# Editing a nanobody against the Typhavirus tail assembly chaperone

Target, the Typhavirus tail assembly chaperone (possibly one domain of it): MITVEPGRAKDPAHVKSIWIHRPDHLPQLVGVLVKRVGTGDERTGWTIELTPQLQDRLTDQQKLHLKHVTGRFPNRTEGEHGAAVVVGMLLSWWMANQLPRNTFDDLETAVR

Starting nanobody, numbered sequentially along the chain: EVQLVESGGGLVQAGGSLRLSCVASGIDVSRNLLAWYRQPPGNERDWVATIFRDTIDYADSVKGRFTVSRDNAKNTLYLQMNSLEPEDTATYYCWDLFNRIWGQGTLVTVSS

All structures and binding effects described here were computed, and none is an experimental measurement.

## Leucine 97 to valine

Changing leucine 97 to valine in CDR3 was disfavored by the calculation relative to the starting design, the first reference. Leu97 had rested against the target's Val32, and the shorter valine may have fallen short of it. The variant could not be placed reliably on the target, so that remained an inference.

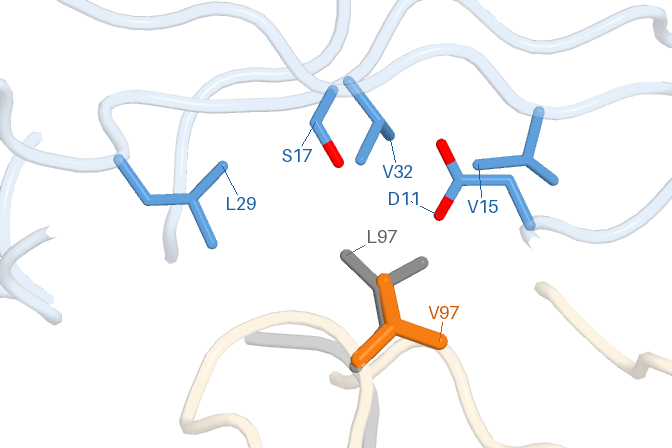
Leucine 97 to valine, with the old side chain gray, the new one orange, and target residues including Val15 and Val32 blue. Throughout, dashed lines are the polar contacts of just the one model drawn; the discussion ignores those that don't recur across predictions.

## Aspartate 54 to tyrosine

The calculation disfavored aspartate 54 to tyrosine in CDR2. Asp54 had formed a salt bridge with the target's Arg36, which a bulky, neutral ring cannot reproduce. That was a plausible cost, although the variant's binding geometry was uncertain.

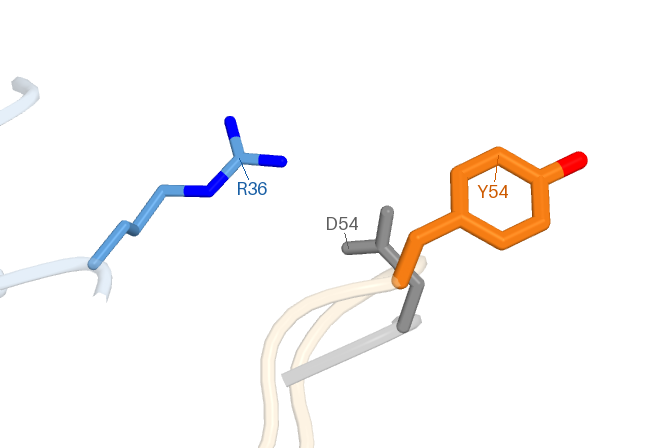
Aspartate 54 to tyrosine, shown with target Arg36.

## Asparagine 32 to tyrosine

Asparagine 32 to tyrosine in CDR1 was favored, and this variant became the reference. Asn32 had only grazed the target's Pro52, whereas tyrosine lay against it and hydrogen-bonded to Gln53 in the same helix. Aromatic rings fit well against proline, and the added contact apparently outweighed the binder's Leu97 losing touch with target Val32.

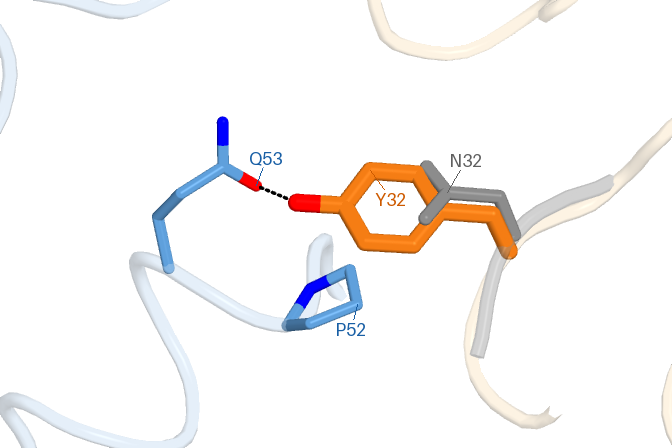
Asparagine 32 to tyrosine, shown with target Pro52 and Gln53.

## Tyrosine 32 to leucine

The calculation was essentially indifferent to tyrosine 32 to leucine, so the reference kept tyrosine. Leucine made no consistent target contact, giving up both Pro52 and Gln53. However, the binder's Ile27 now met Pro52 and its Leu33 reached target Val34. These gains may have compensated, suggesting that the hydrogen bond to Gln53 was dispensable.

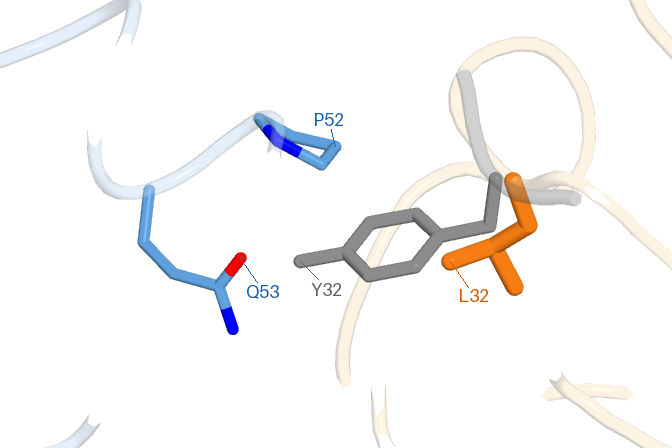
Tyrosine 32 to leucine, shown with target Pro52 and Gln53.

## Phenylalanine 98 to serine

Phenylalanine 98 to serine in CDR3 was strongly disfavored. The ring had nestled among the target's Gly31, Val32, Thr51 and Pro52, spanning the space between a strand and the start of a helix. Small, polar serine probably left that surface uncovered, and no dependable complex emerged.

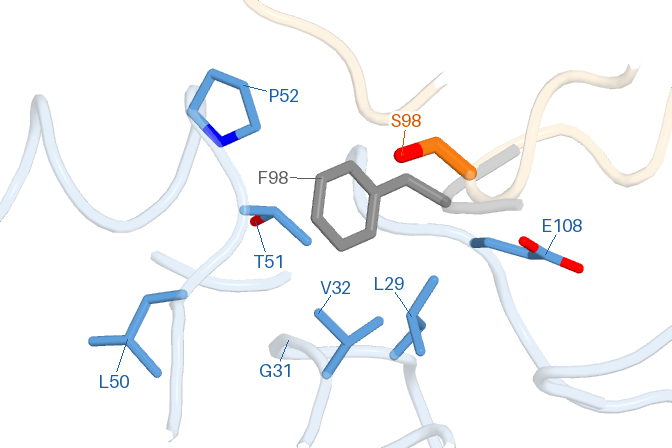
Phenylalanine 98 to serine, with target residues including Gly31, Val32, Thr51 and Pro52.

## Phenylalanine 98 to valine

With phenylalanine 98 to valine, the variant was again heavily disfavored. Valine preserved nonpolar character but lacked the reach and flat face that had covered target Val32 and Pro52. Its placement was unresolved, but the result suggested that hydrophobicity alone was insufficient.

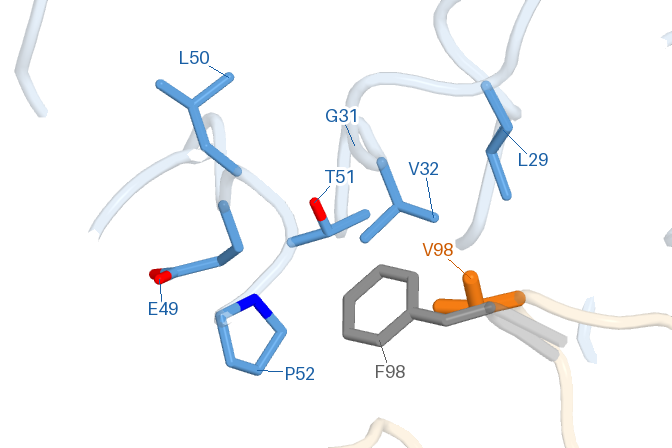
Phenylalanine 98 to valine, with target residues including Val32, Thr51 and Pro52.

## Phenylalanine 98 to asparagine

The calculation strongly disfavored phenylalanine 98 to asparagine, and gave no trustworthy arrangement of the chains. An amide is planar, but it is small and costly to bury without hydrogen-bond partners. Together with serine and valine, it pointed to a need for a large nonpolar group beside target Val32 and Pro52.

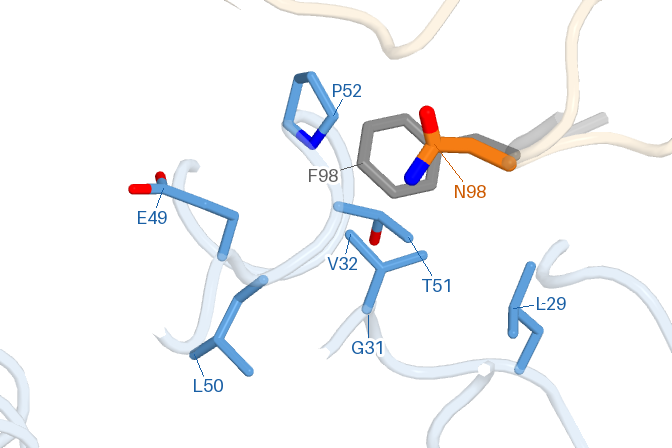
Phenylalanine 98 to asparagine, with target residues including Gly31, Val32 and Pro52.

## Threonine 55 to tyrosine

Threonine 55 to tyrosine in CDR2 was disfavored by a wide margin. Thr55 had leaned against the target's Arg36 and hydrogen-bonded to it. Tyrosine carries its hydroxyl much farther out and may have been too large here, though the modelled complex was too uncertain to demonstrate a clash.

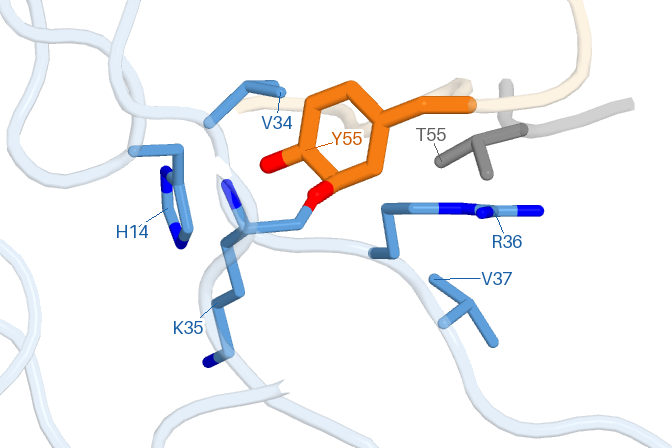
Threonine 55 to tyrosine, with target residues including Lys35, Arg36 and Val37.

## Tyrosine 32 to arginine

Replacing tyrosine 32 with arginine was strongly disfavored and left the binding geometry undetermined. Losing tyrosine's contacts with target Pro52 and Gln53 was an incomplete explanation, since leucine had been tolerated without them. A long, positively charged side chain next to the binder's own Arg31 may have been the greater problem.

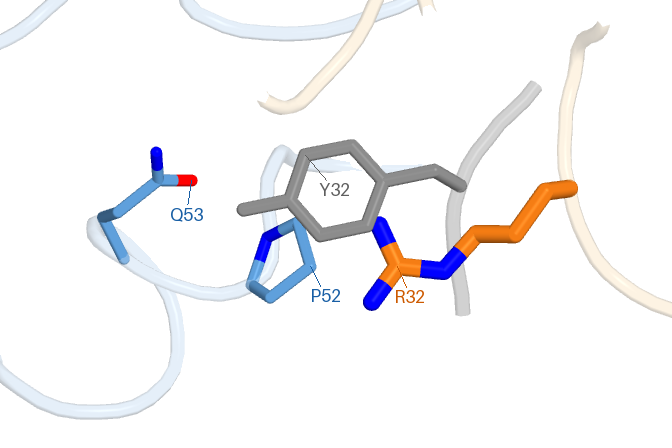
Tyrosine 32 to arginine, shown with target Pro52 and Gln53.

## Aspartate 54 to serine and isoleucine 101 to phenylalanine

Aspartate 54 to serine in CDR2, combined with isoleucine 101 to phenylalanine in CDR3, was heavily disfavored. In the reference, Asp54 only brushed target Arg36 and Ile101 had no persistent target contact. The variant yielded no reliable complex. These contacts did not explain such a large drop, and neither edit could be singled out.

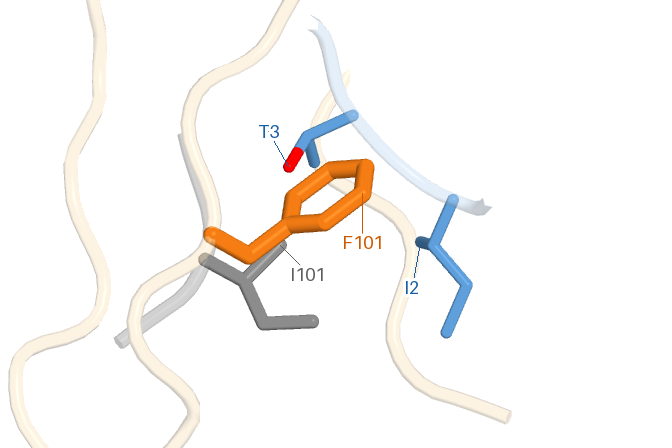
Isoleucine 101 to phenylalanine, with the variant overlaid on the reference's pose and target Ile2 and Thr3 drawn.

## Phenylalanine 52 to asparagine and aspartate 57 to threonine

The calculation strongly disfavored pairing phenylalanine 52 to asparagine with aspartate 57 to threonine, both in CDR2. The binder's Phe52 had lain against target Glu49, and Asp57 against target His14. Removing a ring and a charge could have disturbed both contacts, but the variant's position was uncertain and the effects could not be separated.

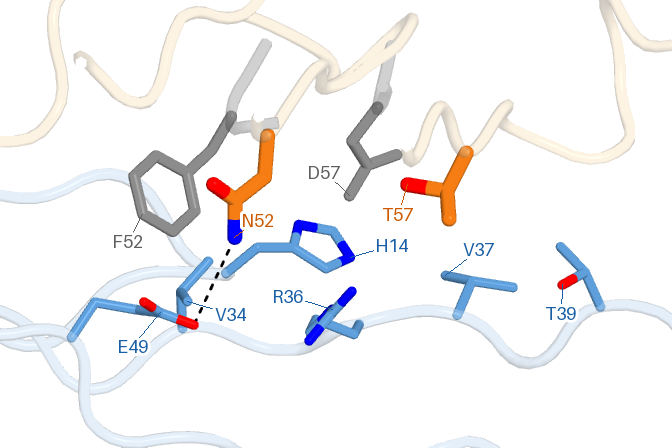
Phenylalanine 52 to asparagine and aspartate 57 to threonine, with target residues including His14, Val34 and Glu49.

## Leucine 33 to phenylalanine

Leucine 33 to phenylalanine in CDR1 was disfavored. Leu33 had touched the target's Val15 and Val32, and phenylalanine kept these while adding Val34. The contacts therefore did not account for the outcome. Perhaps the rigid ring fitted these strand residues less comfortably, despite covering more of them.

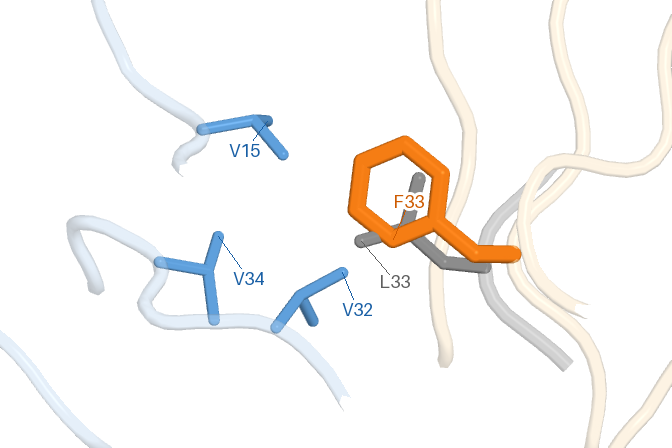
Leucine 33 to phenylalanine, shown with target Val15, Val32 and Val34.

## Threonine 55 to asparagine

The calculation favored threonine 55 to asparagine, which joined Tyr32 in the new reference. Asn55 stayed against target Arg36 without threonine's hydrogen bond, and the nanobody shifted. Its Asp54 regained the salt bridge to Arg36, Asp57 hydrogen-bonded to His14, and Trp47 moved from His14 to Ala13. Meanwhile, its Thr50 lost a hydrogen bond to His14, and Tyr37 left Ala9.

The benefit plausibly came from this resettling of CDR2, which a compact polar residue allowed and tyrosine may have obstructed.

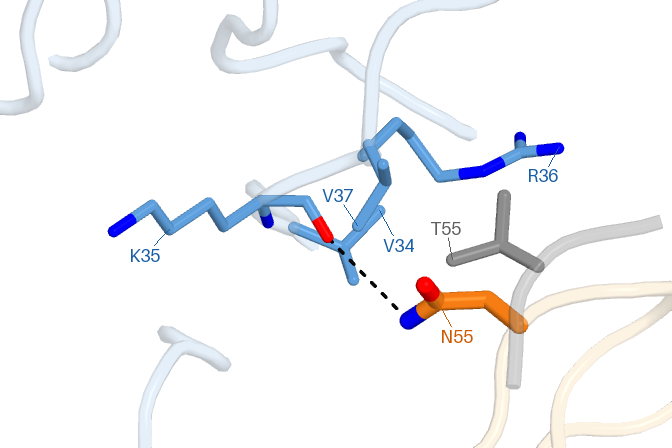
Threonine 55 to asparagine, with target residues including Lys35, Arg36 and Val37.

## Tyrosine 32 to tryptophan and phenylalanine 98 to isoleucine

Tyrosine 32 to tryptophan together with phenylalanine 98 to isoleucine was strongly disfavored, with no credible placement on the target. Both original rings had contacted target Pro52, with Tyr32 also engaging Gln53 and Phe98 covering Val32 and Thr51. Earlier variants made the loss of Phe98 a reasonable suspect, but tryptophan's share was unknown.

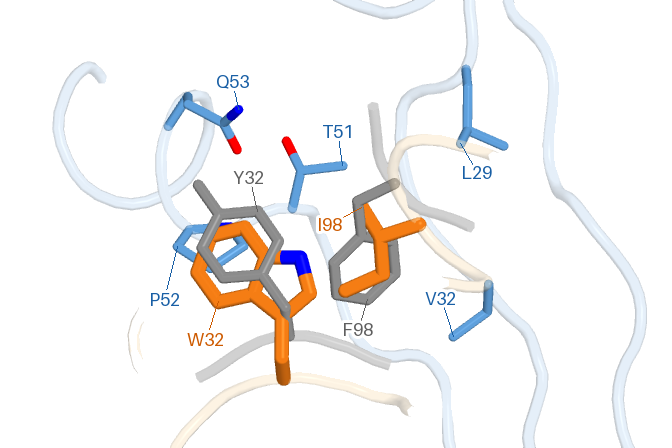
Tyrosine 32 to tryptophan and phenylalanine 98 to isoleucine, with target residues including Val32, Pro52 and Gln53.

## Phenylalanine 52 to asparagine

On its own, phenylalanine 52 to asparagine was heavily disfavored. The ring's contacts with target Val34 and Glu49 gave way to a hydrogen bond with Glu49, and the binder moved. Its Leu33 exchanged Val15 for Glu49 and Trp47 reached His14 and Val37, while Tyr32 lay less closely against Gln53 and Tyr37 lost its hydrogen bond to the backbone of Lys10. The new interactions apparently did not repay these losses.

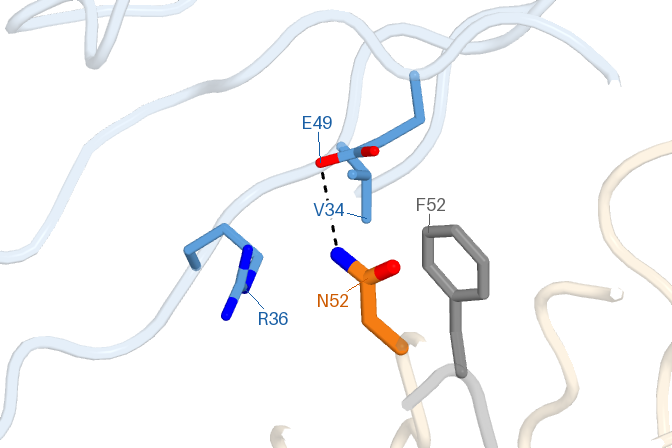
Phenylalanine 52 to asparagine, shown with target Val34, Arg36 and Glu49.

## Phenylalanine 52 to asparagine and leucine 97 to glutamate

Phenylalanine 52 to asparagine with leucine 97 to glutamate was favored, and both edits entered the reference. Asn52 lay against target Glu49 and hydrogen-bonded to it. Where Leu97 had touched target Pro12 and Val32, Glu97 contacted Val15 and Val32 and formed a salt bridge with Arg8.

The nanobody shifted, with its framework Tyr37 trading the Lys10 backbone for contact and a hydrogen bond with Arg8. Its Leu33 moved from Val15 to Val34, and Tyr32 again eased away from Gln53.

Because Asn52 alone had been strongly disfavored against the same reference, Glu97 made the difference in this background. Glutamate probably suited the site because, unlike the shorter valine, it could lie along the nonpolar surface and still deliver a charge to Arg8. It was never tested with Phe52, so whether Asn52 contributed any benefit was unresolved.

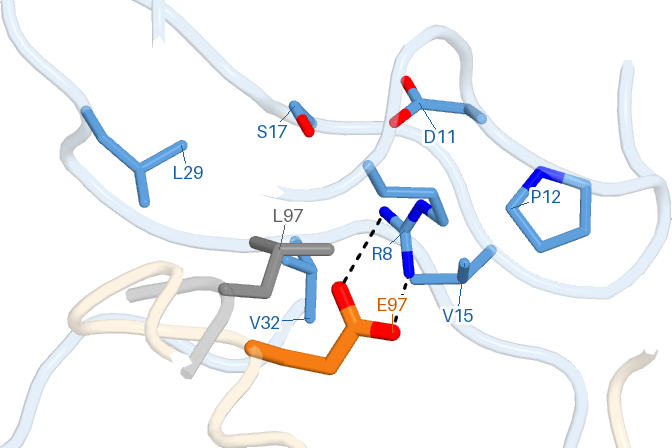
Leucine 97 to glutamate, with target residues including Arg8, Pro12, Val15 and Val32.

## The resulting design

The best design overall carried Tyr32, Asn52, Asn55 and Glu97. The calculation strongly favored it over the start and modelled its interface with confidence.

Final sequence: EVQLVESGGGLVQAGGSLRLSCVASGIDVSRYLLAWYRQPPGNERDWVATINRDNIDYADSVKGRFTVSRDNAKNTLYLQMNSLEPEDTATYYCWDEFNRIWGQGTLVTVSS

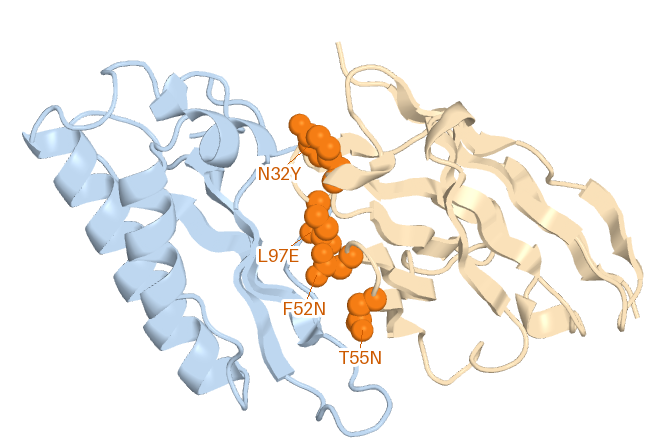
The whole final complex, with the target pale blue, the binder pale orange and the side chains that differ from the start as orange spheres.

## What this target wants from a binder

The predictions favored a large aromatic side chain at binder position 98, covering target Gly31, Val32, Thr51 and Pro52. Every variant lacking Phe98 was strongly disfavored. Nearby, position 32 suited an uncharged residue with a nonpolar surface, either tyrosine or leucine, and position 33 preferred leucine to phenylalanine.

Around that center, the favored design matched the target's charges: Glu97 with Arg8, Asp54 with Arg36, Asp57 with Lys35, Arg53 with Glu49, and Arg31 with Asp56. Compact Asn55 hydrogen-bonded to the backbone of target Val37. The binder's Tyr37, Trp95 and Trp102 gathered around Arg8, Trp47 and Thr50 held His14, and Arg100 reached Ser17 and Trp19. Many of these positions were never edited, so their importance rested on the modelled structure alone.

The predictions argued against shrinking Phe98, placing tyrosine at 54 or 55, arginine at 32 or valine at 97, and introducing Asn52 without Glu97 to engage the target's Arg8.